The target is thioredoxin from Thermus, a member of the family of small proteins that reduce disulfide bonds through a pair of cysteines. The site lies beside that pair, where helices and loops present a mixture of nonpolar, polar and charged side chains. A minibinder of 63 residues meets it with four strands and their connecting loops.

Target sequence: MYVYRVLQAALLSLLALAWAQADFGRWYPYSEALALGERWGRMVVVYFHSPACPYCDQMNTFVLSDPRVEALLRERYVVASVNTYTPEGQALARRYRVPGTPTFVFLALRKGAWEEVGRIFGSRPRTEFLAELQKMCAKGGACE

Starting binder: MLTVYDLDGDEWIGRVLRFEIKEVRGKPVLYVVLRVRRSDGAERIARYPIQSEEMLRKVLAAL

Structure prediction before any mutation:
Amino acid sequence: MYVYRVLQAALLSLLALAWAQADFGRWYPYSEALALGERWGRMVVVYFHSPACPYCDQMNTFVLSDPRVEALLRERYVVASVNTYTPEGQALARRYRVPGTPTFVFLALRKGAWEEVGRIFGSRPRTEFLAELQKMCAKGGACE
Amino acid sequence: MLTVYDLDGDEWIGRVLRFEIKEVRGKPVLYVVLRVRRSDGAERIARYPIQSEEMLRKVLAAL
């Protein structure tokens, strides 16, 4: 019956759309973030954070959840969330020579390699952080 | 009610929702979970470690 084949194709298409929508608006493990950044043609921002970090709390609560910041992160970046109190997070913090938390390392894919185009050490008010996101996006060539 | 200021200087009014205990470096750390609201109606969930007697007294007084 042709009806069943059409219904099956429509259902599979709807499932594919649902999966694509589920990838937006969240933070990812490091290696997944790099894979998605390559797939989506976006920069990656590696966010190094830790528990019991008051400046991380300020960033999480007031800056990273600000609608304009969140929208720019969702549209132009993939966020890699790295907890420095995990073994993987400690290794990544050493690799990137991260001095403390919060730290944001901005990566752009250039000639098949992820290159650091800039970083932010410490917390920032949301207006300054938004301006830094726009600047890093321009430096990485991803804002067009 | 607790008053919290963000890094941009905006004032948020917080209400205690609950307490959480998280292990940090092998030791328990008490957290307060707040619902904070700015004058324009924006709301956030804030999690703060309680790291001083002064902060504990302020949090308890706001219950």

At the start, binder residues Val4, Asp6, Trp12 and Val36 gather around target Phe62, while the binder's Asp6, Asp8 and Asp10 form salt bridges with target Arg126. Elsewhere the binder reaches the target loops that carry Pro51, Ala52 and Tyr85.

All structures and effects on binding described here are computed, not measured. Each variant is compared with its parent, the best design up to that point, and every swap is in the binder.

## Leu7 to Phe

Swapping Leu7 to Phe, in the loop after the first strand, reduces predicted binding. The leucine rests against target Gln58, Ser123, Arg124 and Pro125, whereas the variant cannot be placed reliably on the target. A larger, rigid ring may fit this spot poorly. The starting design remains the parent.

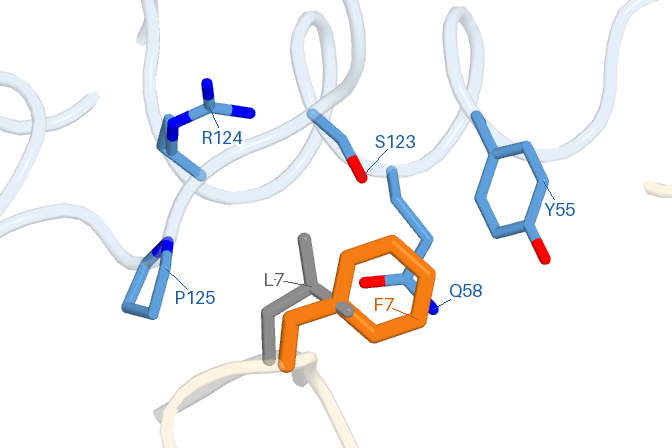
Leu7 to Phe, with the old side chain in gray, the new one in orange, and target Tyr55, Gln58, Ser123, Arg124 and Pro125 in blue. Each close-up shows one of several predicted models, with close polar atoms joined by dashes; the text goes by what most predictions agree on, which may be fewer bonds.

## Positions 6, 7 and 8

This variant combines Asp6 to Val, Leu7 to Met and Asp8 to Tyr, and it scores far below the parent. Both aspartates pair with target Arg126, and Asp8 also hydrogen bonds to that residue's backbone and to target Thr127. No dependable arrangement emerges for the variant. Loss of negative charge is a plausible cause, though the swaps cannot be judged separately.

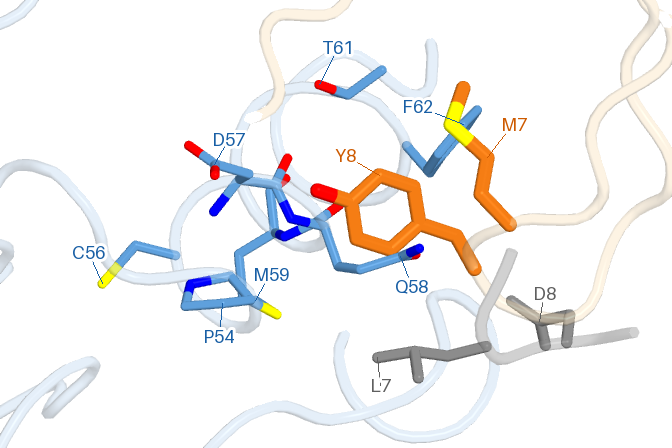
Leu7 to Met and Asp8 to Tyr, overlaid on the parent's pose, with target residues including Asp57, Gln58 and Phe62.

## Asp6 to Asn

Asp6 to Asn, in the first strand, is predicted to impair binding severely. The aspartate touches target Phe62 while pairing with target Arg126. Asparagine has nearly the same shape but is neutral, and with it the binder's placement becomes uncertain. This suggests that the charge itself matters here.

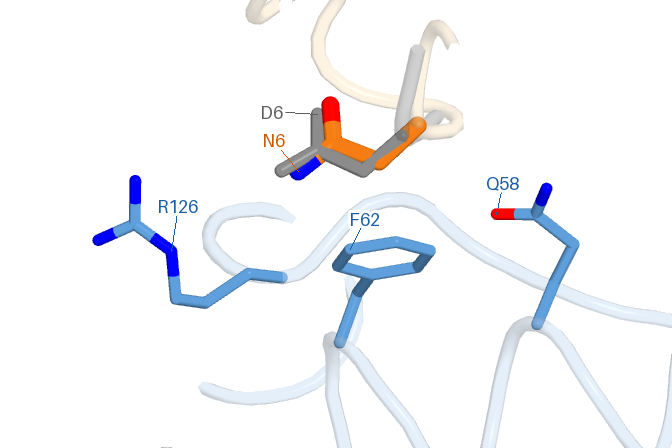
Asp6 to Asn beside target Gln58, Phe62 and Arg126.

## Val24 to Trp

With Val24 to Trp in the second strand, predicted binding is essentially unchanged. Valine lies against target Pro51 and Tyr85; tryptophan meets target Ala52 and Tyr85, hydrogen bonding to the latter. Binder Pro49 also gains contact with target Pro54.

However, binder Tyr5 loses its backbone hydrogen bond to target Gln58, and binder Leu7 and Ala46 part from target Ser123 and Thr61, respectively. The gains and losses appear to cancel, and the swap is not kept.

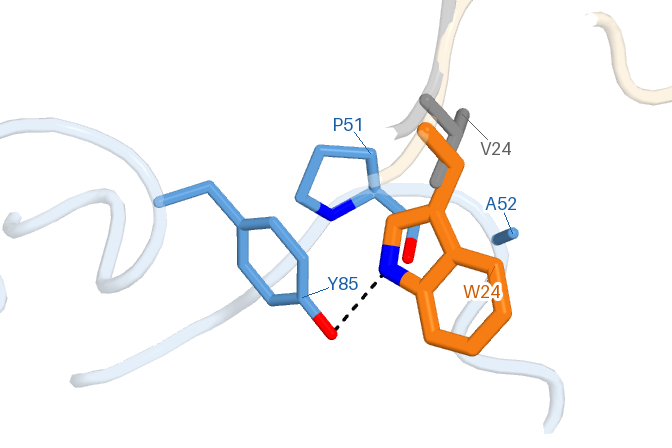
Val24 to Trp with target Pro51, Ala52 and Tyr85.

## Asp10 to Tyr

The variant carrying Asp10 to Tyr, in the second strand, scores below the parent. Tyrosine cannot replace the aspartate's salt bridge to target Arg126, and the modelled complex is too uncertain to show what the ring does instead. The arginine seems to favor an acidic partner at this position too.

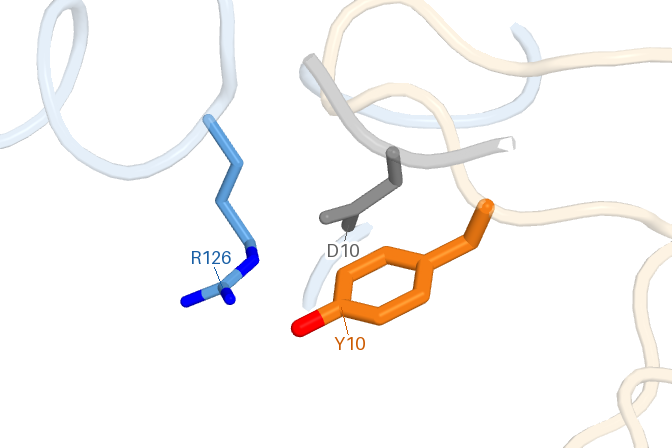
Asp10 to Tyr next to target Arg126.

## Asp6 to Glu

Predicted binding is greatly reduced by Asp6 to Glu. Glutamate retains the charge but is one methylene longer, and the variant has no well-defined position on the target. Together with the asparagine result, this implies that fitting against target Phe62 while pairing with target Arg126 takes both a negative charge and a short reach.

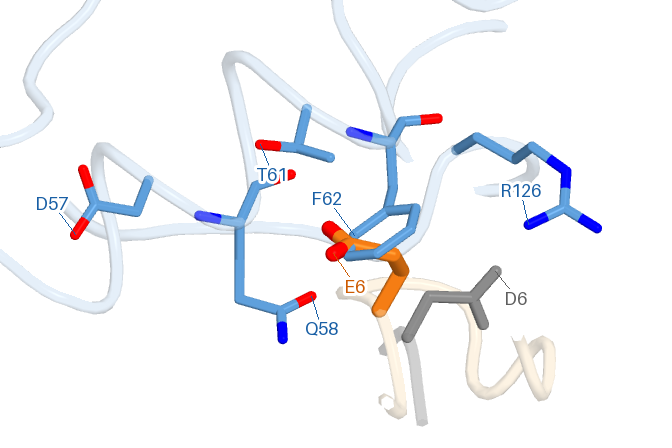
Asp6 to Glu, superimposed on the parent's pose, with target Asp57, Gln58, Thr61, Phe62 and Arg126.

## Ala46 to Arg

In the fourth strand, Ala46 to Arg is predicted to destabilize the complex strongly. Alanine's methyl group sits against target Thr61, but the arginine variant yields no trustworthy structure of the complex. One possible reason is the cost of stripping water from a long, charged side chain within the interface.

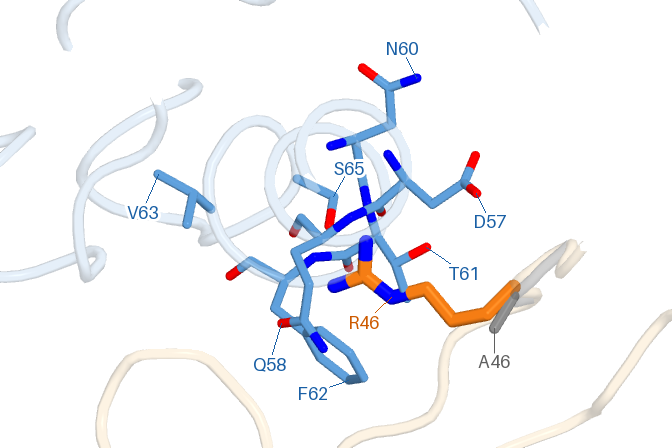
Ala46 to Arg, overlaid on the parent's pose, with target residues including Asp57, Thr61 and Phe62.

## Pro49 to Tyr

Swapping Pro49 to Tyr, also in the fourth strand, greatly improves predicted binding. Proline only grazes target Ala52 and Asp57. Tyrosine settles against target Ala52 and Pro54 and makes a backbone hydrogen bond to Asp57. Farther away, binder Asp8 gains a hydrogen bond to the backbone of target Thr127.

Proline lacks a backbone NH, so the swap probably helps in two ways, supplying a hydrogen bond donor and a ring to cover nonpolar surface. This variant becomes the parent.

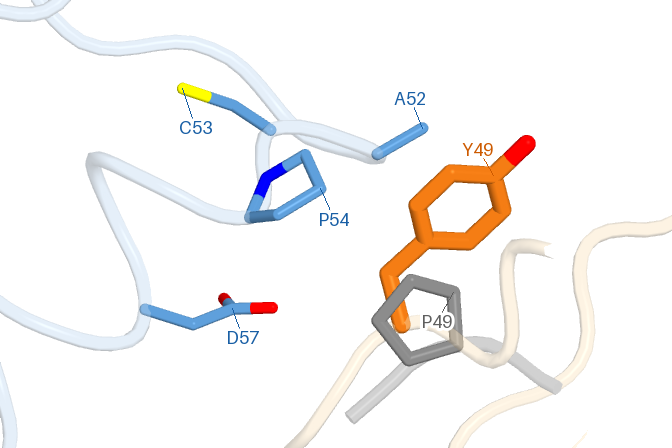
Pro49 to Tyr with target Ala52, Cys53, Pro54 and Asp57.

## Arg47 to Val

Arg47 to Val scores about level with the parent. Either side chain at this fourth-strand position makes only glancing contact with target Asp57 and Thr61, which may explain why so large a chemical change has so little effect. Arginine is retained.

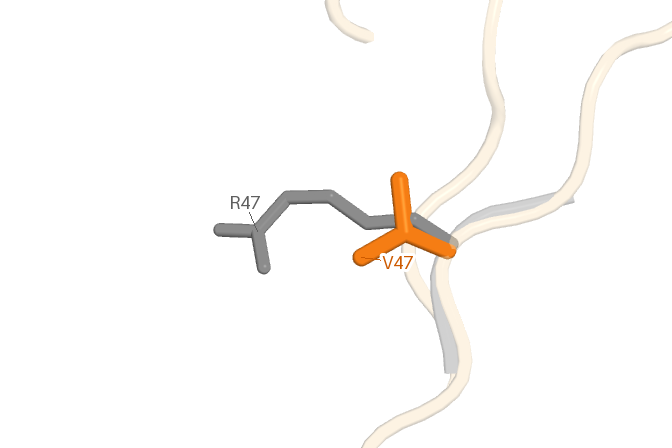
Arg47 to Val, with no target residue near enough to be drawn.

## Positions 6, 7 and 44

Together, Asp6 to Glu, Leu7 to Ile and Arg44 to Ile sharply reduce predicted binding. In the parent, Asp6 pairs with target Arg126, Leu7 lies along target Ser123 to Pro125, and Arg44 hydrogen bonds from the fourth strand to target Ser65. The new contacts cannot be assigned with confidence. Glutamate at position 6 is damaging by itself in the starting design and could account for the result, leaving the isoleucines' effects unknown.

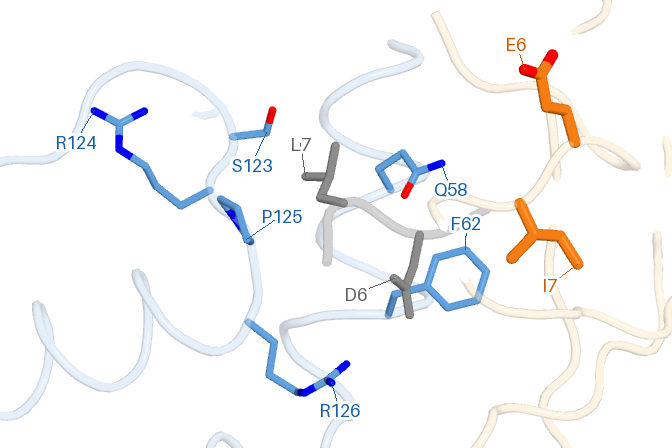
Asp6 to Glu and Leu7 to Ile, overlaid on the parent's pose, with target Gln58, Phe62 and Ser123 through Arg126.

## Val24 to Trp alongside Tyr49

Made in the parent that carries Tyr49, Val24 to Trp is predicted to impair binding greatly. Tryptophan keeps valine's contact with target Tyr85, but loses target Pro51 and forms no hydrogen bond. Binder Arg25 leaves target Tyr85, binder Leu7 leaves target Ser123, and binder Asp8 loses its bond to the backbone of target Thr127.

The same swap is neutral with proline at binder position 49. Perhaps Tyr49, already resting on target Ala52, denies the tryptophan its earlier fit. The effect of a swap can depend on the design that receives it.

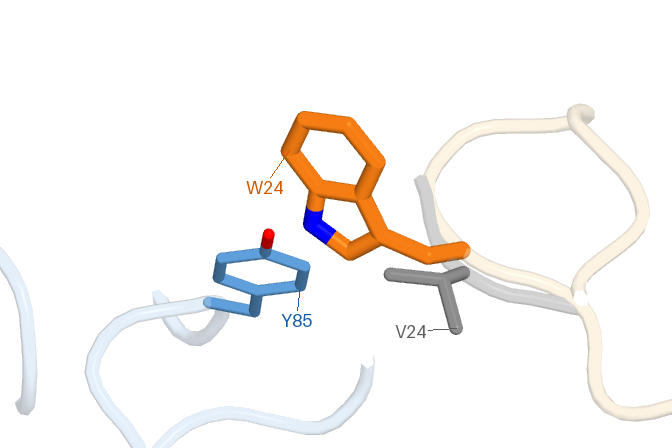
Val24 to Trp beside target Tyr85, with the parent superimposed on the new pose.

## Leu7 to Pro

The Leu7 to Pro variant scores below the parent. Leucine's contacts with target Ser123, Arg124 and Pro125 give way to contacts with target Gln58, Phe62 and Val63. Binder Tyr48 gains a hydrogen bond to target Gln58, but binder Asp8 loses its hydrogen bonding to target Thr127. Proline's restricted backbone may reshape the loop at a cost that the new contacts do not repay.

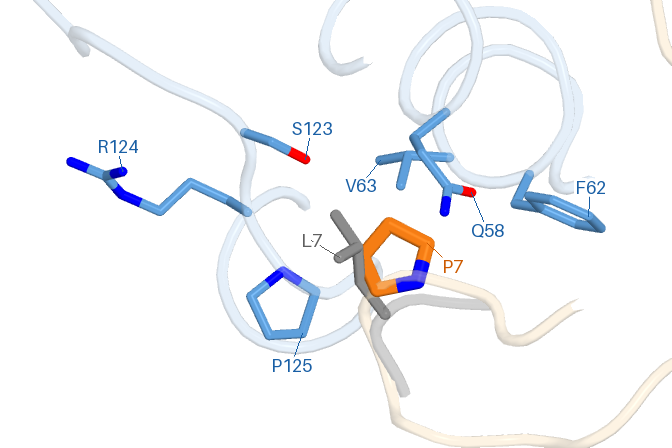
Leu7 to Pro with target Gln58, Phe62, Val63 and Ser123 through Pro125.

## Positions 7, 8 and 36

Leu7 to Ile, Asp8 to Glu and Val36 to Leu are jointly predicted to destabilize the complex severely. The parent's two loop residues follow the target from Ser123 to Thr127, while its Val36, in the third strand, touches target Phe62. The variant finds no convincing placement. Each swap preserves chemical class while altering length or branching, so shape seems important, though the responsible position is unclear.

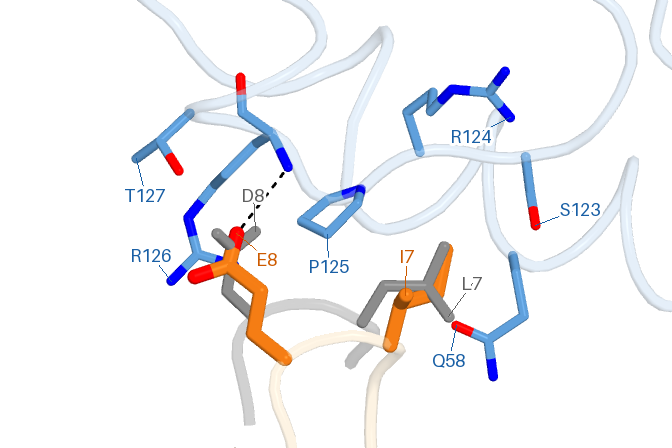
Leu7 to Ile and Asp8 to Glu with target Gln58 and Ser123 through Thr127.

## Positions 10, 44 and 47

A variant with Asp10 to Tyr, Arg44 to His and Arg47 to Glu scores far below the parent. It removes a salt bridge to target Arg126, shortens the side chain that reaches target Ser65, and introduces an acid near target Asp57. Any of these could contribute, but the modelled arrangement is too doubtful to distinguish among them.

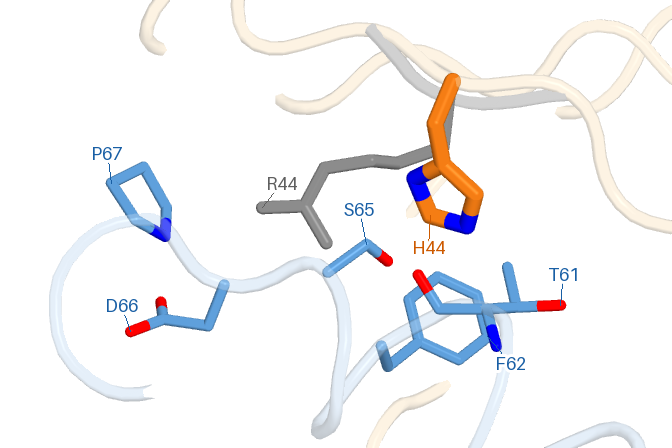
Arg44 to His, overlaid on the parent's pose, with target Thr61, Phe62, Ser65, Asp66 and Pro67.

## Val29 to Phe

Val29 to Phe, in the third strand, is predicted to improve binding. Valine scarcely reaches target Ala52, whereas phenylalanine lies against target Pro51, Ala52 and Tyr85. Binder Arg25 also gains contact with target Pro87.

In exchange, binder Val24 parts from target Pro51, binder Leu7 from target Ser123, and binder Asp8 from the backbone of target Thr127. Covering a nonpolar patch with an aromatic ring apparently outweighs these losses. This variant is the new parent.

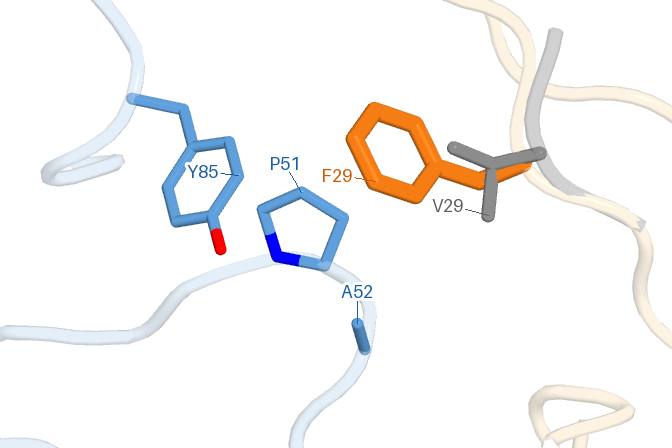
Val29 to Phe with target Pro51, Ala52 and Tyr85, the parent being superimposed on the new pose.

## Positions 5, 46 and 48

With Tyr5 to Pro, Ala46 to Met and Tyr48 to Met, predicted binding is improved. In the first strand, Pro5 preserves the backbone hydrogen bond to target Gln58. In the fourth, Met46 extends alanine's contact with target Thr61 to target Asp57 and Phe62, while Met48 merely brushes Asp57, on which the tyrosine rests in the parent. Binder Leu7 gains a backbone hydrogen bond to target Gln58, and binder Tyr31 now touches target Pro51 and hydrogen bonds to its backbone.

The added nonpolar contact from Met46 is a plausible contributor, but no variant isolates it. Its accommodation does suggest that arginine's difficulty at this position involves more than size. All three swaps are kept.

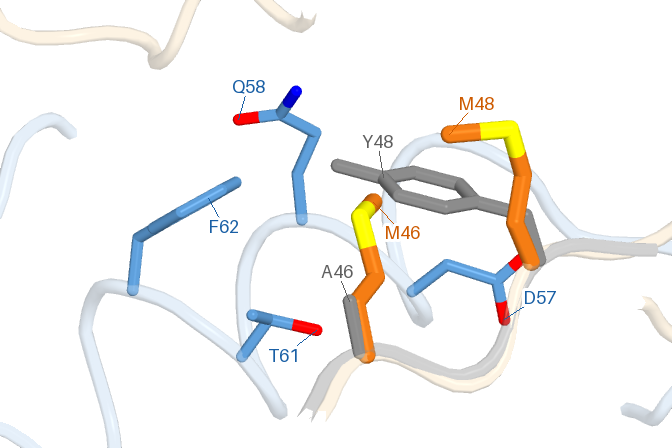
Ala46 to Met and Tyr48 to Met with target Asp57, Gln58, Thr61 and Phe62.

## The resulting design

The best design carries Tyr5 to Pro, Val29 to Phe, Ala46 to Met, Tyr48 to Met and Pro49 to Tyr. It scores far above the starting binder, and its interface is predicted with confidence.

Final binder: MLTVPDLDGDEWIGRVLRFEIKEVRGKPFLYVVLRVRRSDGAERIMRMYIQSEEMLRKVLAAL

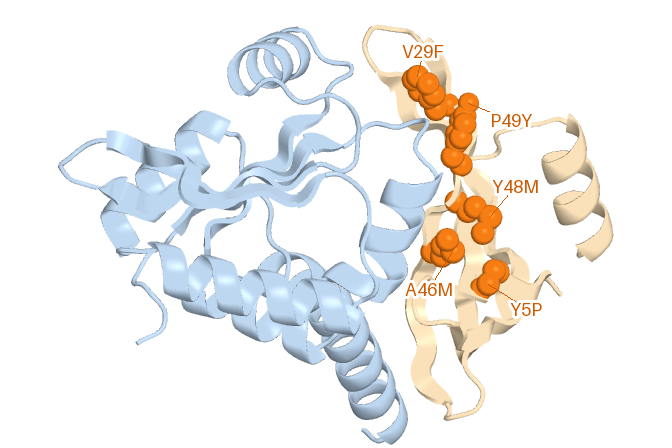
The whole final complex, with the target in pale blue, the binder in pale orange, and side chains that differ from the start as orange spheres.

## What the target asks of a binder

The predictions favor aspartates at binder positions 6, 8 and 10, facing target Arg126. The evidence is clearest at position 6, where neither asparagine nor glutamate substitutes; position 8 is changed only in combination. Within this acidic stretch, Leu7 is preferred to phenylalanine or proline. Around target Phe62, the modelled interface retains the binder's nonpolar Val4, Trp12 and Val36 and accommodates Met46, while binder Arg44 hydrogen bonds to target Ser65.

The clearest predicted gains come from aromatic residues at positions that initially make little contact. Binder Phe29 covers target Pro51, Ala52 and Tyr85, and binder Tyr49 meets Ala52 while its backbone bonds to target Asp57. Binder position 47 tolerates valine as well as arginine, and position 5 appears to contribute through its backbone.

The predictions argue against neutralizing or lengthening the acids around target Arg126, placing arginine at binder position 46, and combining tryptophan at binder position 24 with Tyr49.